The target is a CHRD domain-containing protein from Virgisporangium. Its site is a face of beta strands with neighboring loops, addressed here by a 64-residue, three-helix minibinder. All structures and binding changes below are predictions of a computational model, not observations.

Target sequence: MSSVRRVLLTFALGTALGAGPAIAAPAMAKPWDDDRDHDRSTSLAAVLSGRGVVDEDRDTNGWGTVSLQVRPDRGQVCFTYFVRGVEDPENINVYVGRRGDPNSDADIVAELRDSGSWGSGCRQVGPRTAWAMVRSPGRYNVQVDGEDGAIRGQLRWNDQDHDW

Starting binder: DDLVKKFFNSLPKLIKKAKSPKDAKKGVKQSWSHFKPILKRNGREDLIGPAENTLKLILKELLR

At the outset, binder helix 3 lies across target strand residues including W63, T65, S67, T80, F82 and W118. Helix 1 also meets target F82 and W118, while helices 2 and 3 surround W164 at the target's end. Each trial modifies the baseline, the best design so far, and its mutations are kept only if they improve on it.

## Trial 1: Position 50

P to T at position 50 likely makes a poorer binder than the baseline. Binder P50, in helix 3, rests against target T80 and W118, and the variant cannot be placed reliably. The proline ring may offer a fit or rigidity that threonine lacks.

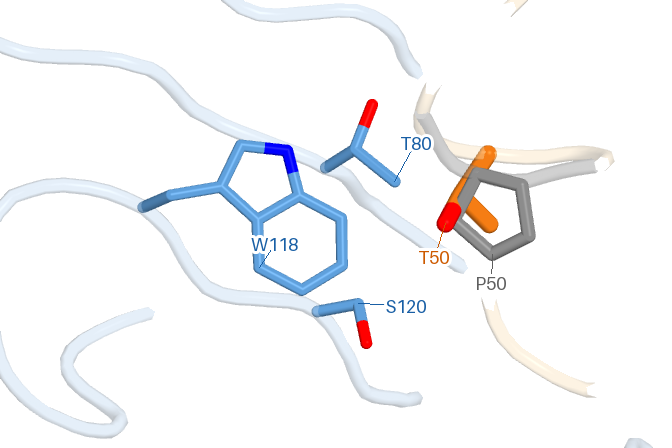
P to T at position 50, overlaid on the earlier pose, with the old side chain gray, the new one orange and target T80, W118 and S120 blue. Here and below, any dashes link polar atoms that lie close in one sampled model; the discussion ignores those that don't recur across predictions.

## Trial 2: Positions 47, 51 and 57

For L to M at position 47, A to I at 51 and L to D at 57, the predicted effect is strongly unfavorable. In the baseline, binder L47 leans on target W118, A51 grazes it, and L57 covers target A45, T65 and S67. No dependable pose emerges. Burying a charged aspartate could be costly, but the three effects cannot be separated.

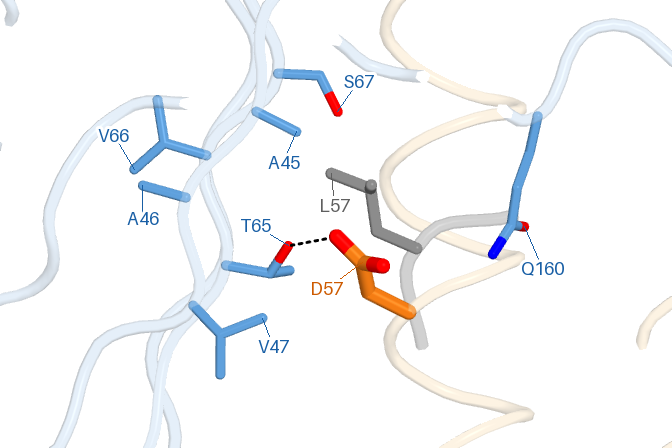
L to D at position 57, beside target A45, T65 and S67.

## Trial 3: Position 25

The model predicts that K to R at position 25 impairs binding. Binder K25, in helix 2, only brushes target D163, and arginine keeps its charge. The variant's placement is uncertain, and this marginal contact does not explain the loss.

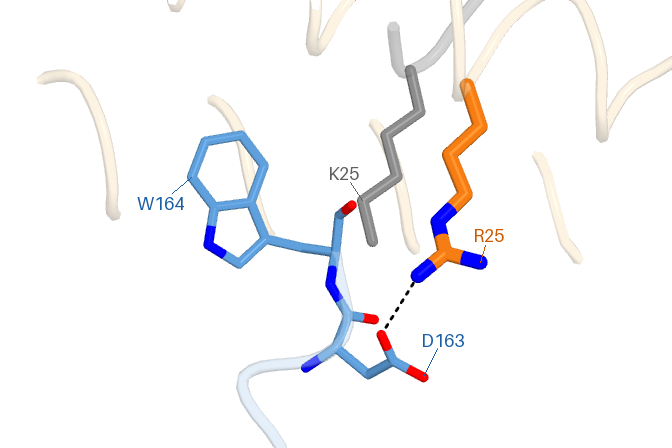
K to R at position 25, near target D163 and W164.

## Trial 4: Positions 47, 57 and 61

After L to I at position 47, L to I at 57 and E to R at 61, predicted binding improves. The pose shifts: binder residue 47 moves from target W118 to G121, residue 57 trades target A45 and S67 for W63 while keeping T65, and residue 61 moves from target V47 to W63. Binder D46 also reaches target C78 and C122, and helix 1 rearranges its contacts.

Isoleucine and the long arginine side chain can both lie against a tryptophan ring, which may favor the new seating. All three mutations enter the baseline, with their shares of the gain unknown.

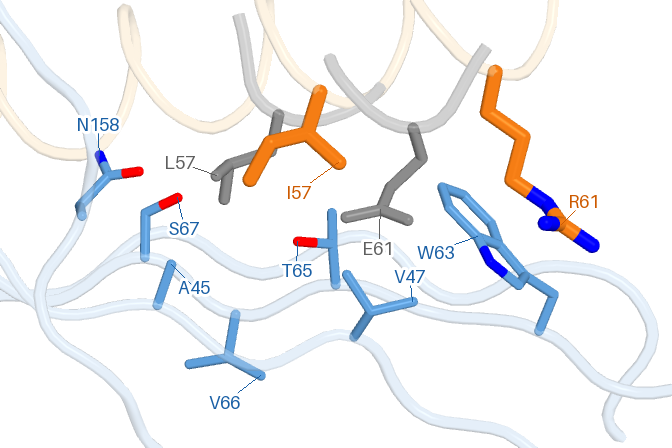
L to I at position 57 and E to R at 61, with target V47, W63 and T65.

## Trial 5: Position 51

With A to T at position 51, the association is predicted to be much stronger than in the baseline. Binder A51 already makes a backbone hydrogen bond to target T80. Threonine retains it, adds a side-chain hydrogen bond and packs against the same residue. Its hydroxyl and methyl groups plausibly complement a partner that is likewise part polar, part nonpolar. Helix 1 also gains contacts with target S115, W118 and S120. T51 is carried forward.

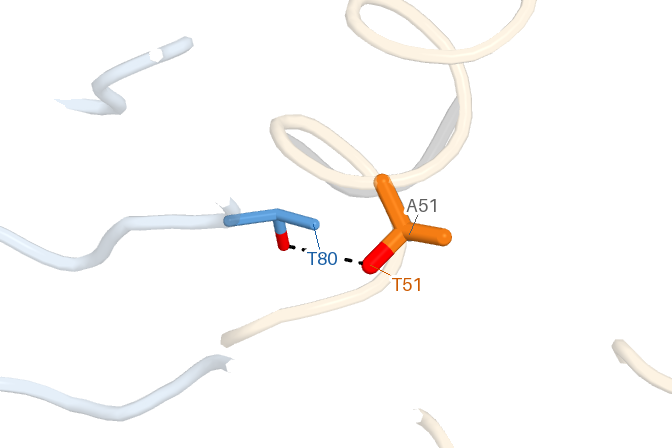
A to T at position 51, beside target T80.

## Trial 6: Positions 9, 47 and 58

With N to R at position 9, I to L at 47 and I to V at 58, the binder likely ranks above the baseline. Binder residue 9 gives up its hydrogen bond and packing with target W118. Residue 47 still meets target S120 and G121, and residue 58 still meets target W63 and F82. The contacts leave the gain unexplained, and all three mutations are kept.

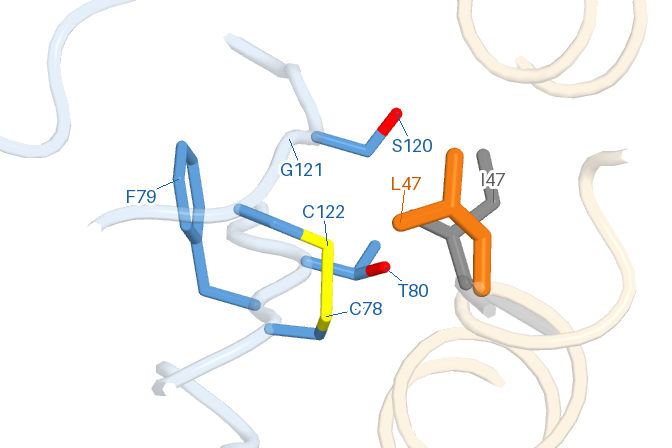
I to L at position 47, near target S120, G121 and C122.

## Trial 7: Positions 8, 47 and 50

F to Y at position 8, L to F at 47 and P to S at 50 likely make a far poorer binder. In the baseline, binder F8 touches target T80, F82 and W118, L47 lies against target S120 and G121, and P50 nestles among target S67, Q69, C78 and F79. The variant has no trustworthy pose. Added polarity at 8, bulk at 47 or flexibility at 50 could each contribute.

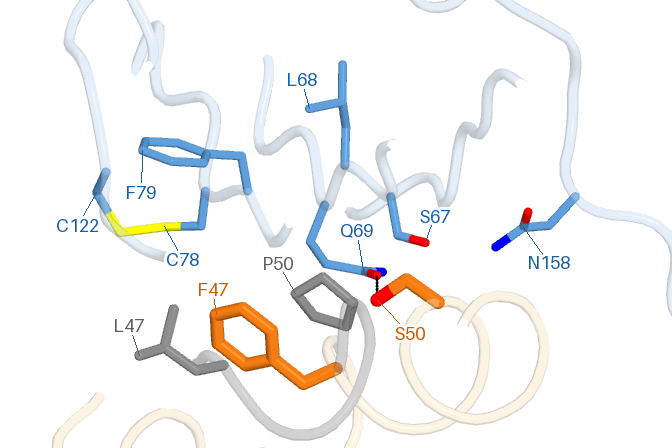
P to S at position 50 and L to F at 47, with target S67, Q69, C78 and C122.

## Trial 8: Positions 26 and 46

For K to R at position 26 and D to M at 46, the computed verdict is favorable. Binder residue 26 has no lasting target contact in either form. At position 46, aspartate touches target C78 and C122, whereas methionine spans target Q69, R71 and C78. A flexible, uncharged chain may suit the cysteine and the carbon stems of those longer residues, although its effect is not isolated. Binder L47 gains target C122, and binder L55 gains target W118. Both mutations join the baseline.

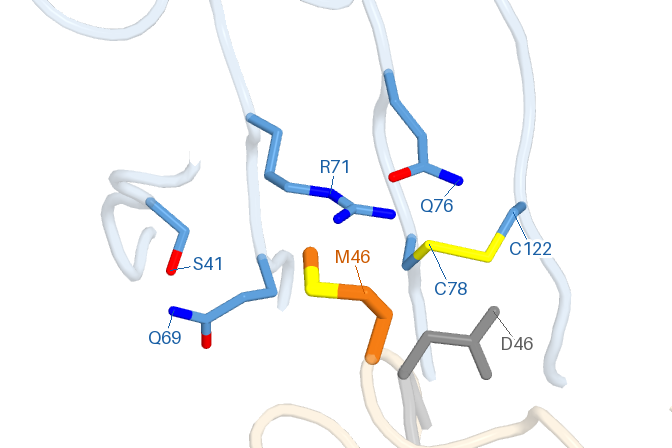
D to M at position 46, among target Q69, R71, C78 and C122.

## Trial 9: Position 49

For G to E at position 49, the model indicates severely impaired binding. Binder G49 scarcely reaches target Q69, while glutamate packs against it. However, binder T51 loses its backbone hydrogen bond to target T80, and binder L11 and L47 leave target W118 and C122, respectively. Making room for a side chain may unseat the binder.

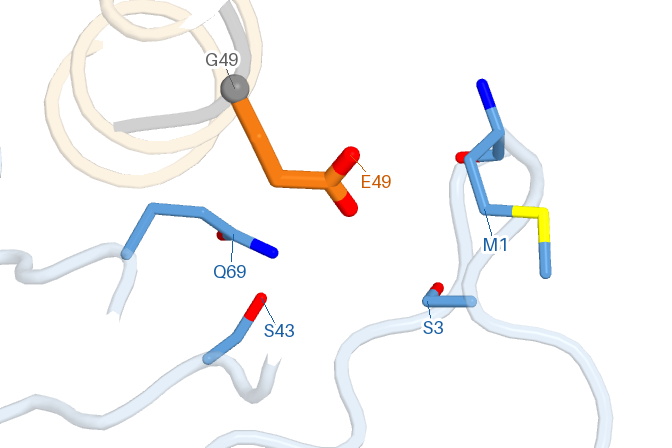
G to E at position 49, near target S43 and Q69.

## Trial 10: Positions 12, 49 and 50

After P to L at position 12, G to E at 49 and P to T at 50, modelled binding deteriorates. Each new side chain adds contacts: L12 with target F82 and W118, E49 through a hydrogen bond to target Q69, and T50 through one to target T80. Yet binder M46 loses target Q69 and R71, and binder L11 loses target W118. The displaced packing apparently outweighs the additions.

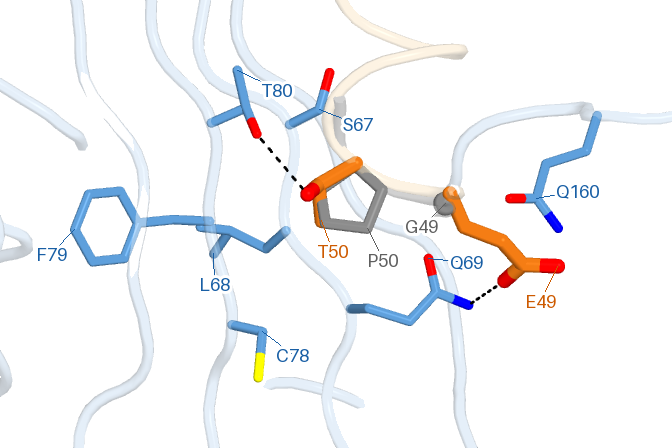
P to T at position 50 and G to E at 49, with target S67, Q69 and T80.

## Trial 11: Positions 1, 47 and 57

With D to S at position 1, L to Y at 47 and I to V at 57, the association is expected to be much weaker. Binder residue 1 loses its hydrogen bond to target D114, and the shorter V57 keeps target T65 but not W63. Binder Y47 adds target S120 to its contacts with G121 and C122. Hydrogen bonds from binder T51 and N53 to target T80 and S67 also disappear, suggesting a disturbance along helix 3.

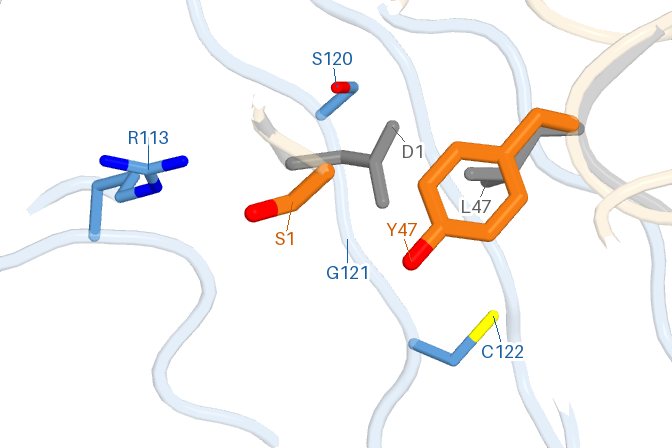
L to Y at position 47 and D to S at 1, with the old binder overlaid on the new pose near target S120, G121 and C122.

## Trial 12: Positions 12 and 47

With P to L at position 12 and L to Y at 47, the binder likely ranks below the baseline. Binder L12 reaches target F82 and W118, where proline has no steady contact, and Y47 again adds target S120. Meanwhile, binder D1 loses its hold on S120, and binder L11 parts from W118. The larger residues may compete with their neighbors for the same surface.

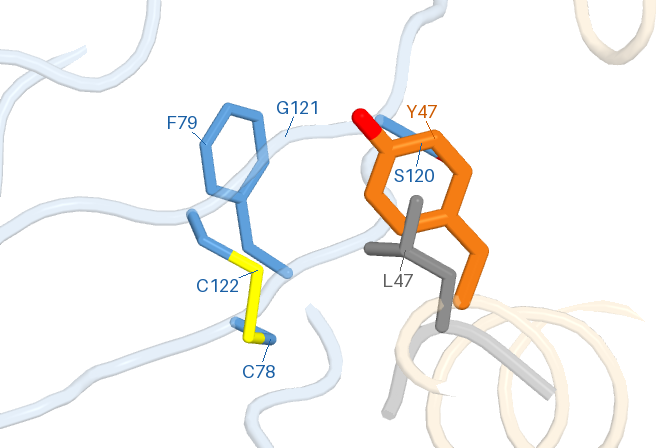
L to Y at position 47, beside target S120, G121 and C122.

## Trial 13: Positions 1, 28 and 54

D to S at position 1, V to S at 28 and T to V at 54 likely yield a much poorer binder. In the baseline, binder D1 bonds to target D114 and S120, V28 skims target W164, and T54 hydrogen-bonds to target S67 and the backbone of T80. Valine has threonine's shape without its hydroxyl, so it cannot make side-chain hydrogen bonds. This is a plausible cause, but the mutations come together and the pose is unresolved.

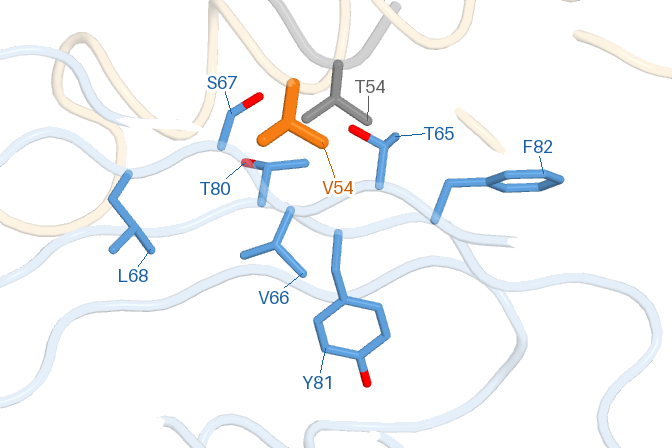
T to V at position 54, overlaid on the earlier pose near target S67, T80 and Y81.

## Trial 14: Positions 52, 59 and 60

For E to N at position 52, L to A at 59 and K to N at 60, the prediction is highly unfavorable. Binder E52 and L59 both flank target W164, while K60 has no stable partner. No reliable arrangement is found. Shortening the side chains around that tryptophan may leave its ring poorly covered.

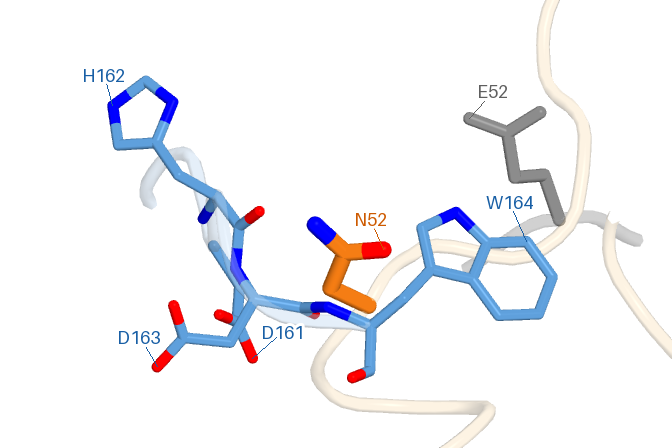
E to N at position 52, overlaid on the earlier pose near target D163 and W164.

## Trial 15: Positions 47, 54 and 56

For L to M at position 47, T to Y at 54 and K to M at 56, the model gives greatly impaired binding. Binder L47 normally meets target G121 and C122, K56 meets target W164, and T54 fits against target T80, Y81 and W118. The variant cannot be positioned with confidence. Tyrosine may be too large for threonine's niche, though the methionines could also matter.

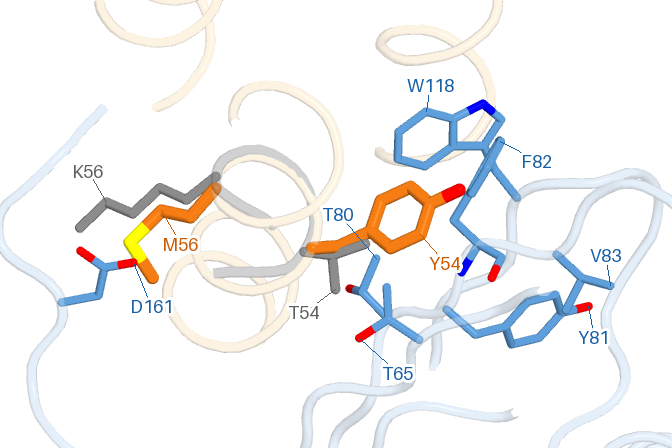
T to Y at position 54 and K to M at 56, overlaid on the earlier pose near target T80, Y81 and W118.

## Trial 16: Position 50

After P to T at position 50, now on the current baseline, predicted binding deteriorates sharply. Threonine keeps proline's contacts with target S67, L68, Q69 and F79 and adds packing and a hydrogen bond with T80. However, binder T51 stops packing on target T80, and binder L11 and L47 lose target W118 and C122. Proline may matter for how it seats the surrounding residues, consistent with trial 1.

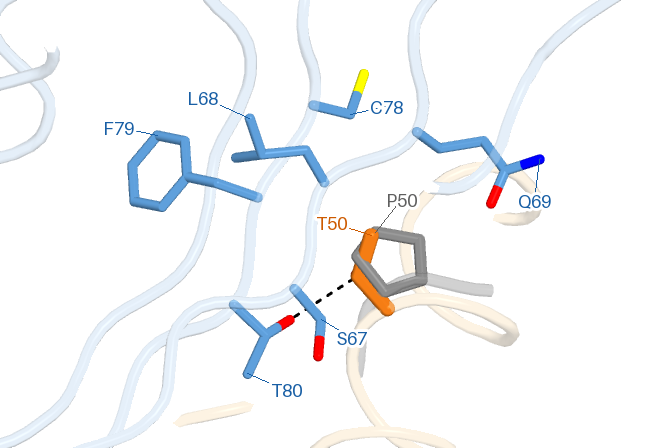
P to T at position 50, among target S67, Q69, F79 and T80.

## Trial 17: Positions 8, 47 and 59

With F to L at position 8, L to V at 47 and L to M at 59, the computed association is far weaker. Binder F8 covers target T80 and W118, L47 covers target G121 and C122, and L59 touches target W164. Smaller residues at 8 and 47 could leave gaps, but there is no credible pose to confirm this.

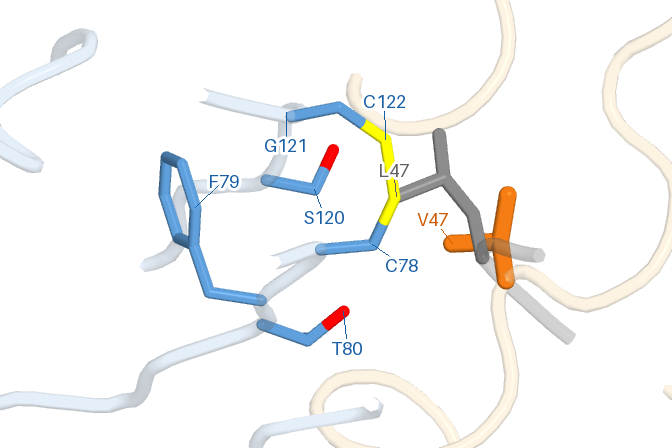
L to V at position 47, overlaid on the earlier pose near target G121 and C122.

## Trial 18: Positions 25, 42 and 50

With K to R at position 25, N to H at 42 and P to T at 50, the binder likely ranks far below the baseline. Binder residues 25 and 42 make no persistent target contact before or after. Binder T50 again bonds to target T80, and the packing losses of trial 16 recur, suggesting that the proline replacement is enough to explain the decline.

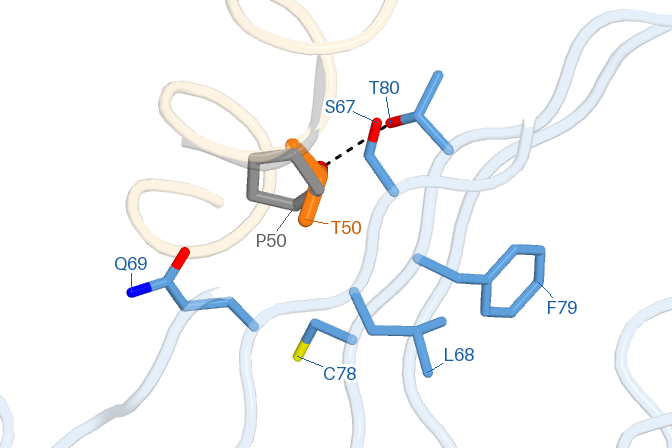
P to T at position 50, beside target S67, L68, Q69 and T80.

## What the target wants

The best design is the one from trial 8, which has a confidently modelled interface and is predicted to bind far better than the start. It carries R9, R26, M46, T51, I57, V58 and R61, with position 47 returned to leucine.

Final binder: DDLVKKFFRSLPKLIKKAKSPKDAKRGVKQSWSHFKPILKRNGREMLIGPTENTLKIVLKRLLR

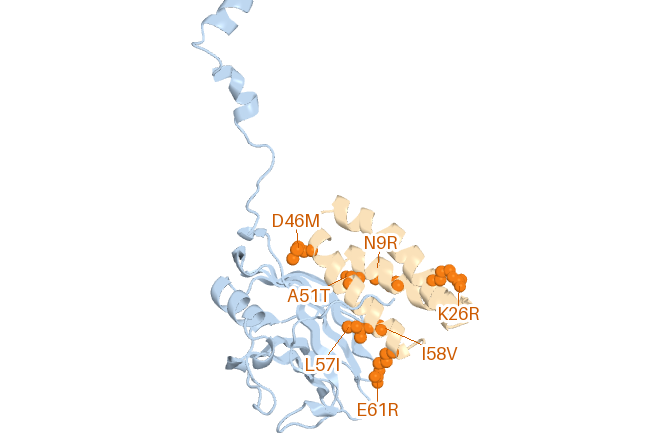
The final complex, with the target pale blue, the binder pale orange and side chains that differ from the start as orange spheres.

The predictions favor a helix 3 seated closely across the target's strands, with small hydroxyl-bearing residues at its center. Binder T51, the only substitution shown to help on its own, bonds to target T80, while binder T54 bonds to target S67 and the T80 backbone. Just before them, the favored residues are glycine at 49 and proline at 50.

Around this polar center, the predictions favor mostly nonpolar packing: methionine at 46 by target Q69, R71 and C78, leucine or isoleucine at 47 by target G121, and branched residues at 57 and 58 by target W63. Binder F8, L11 and L55 cover target W118, while binder W32, E52, K56 and L59 help enclose target W164. These preferences are less certain, since they rest on modelled contacts and grouped mutations.

The clearest changes to avoid are glutamate at 49 and threonine at 50. Designs with an aromatic residue at 47, a replacement at 8 or 54, or shorter side chains around target W164 also fare poorly, though always alongside other mutations. On this surface, the predictions favor preserving the established fit over adding a local contact that disturbs it.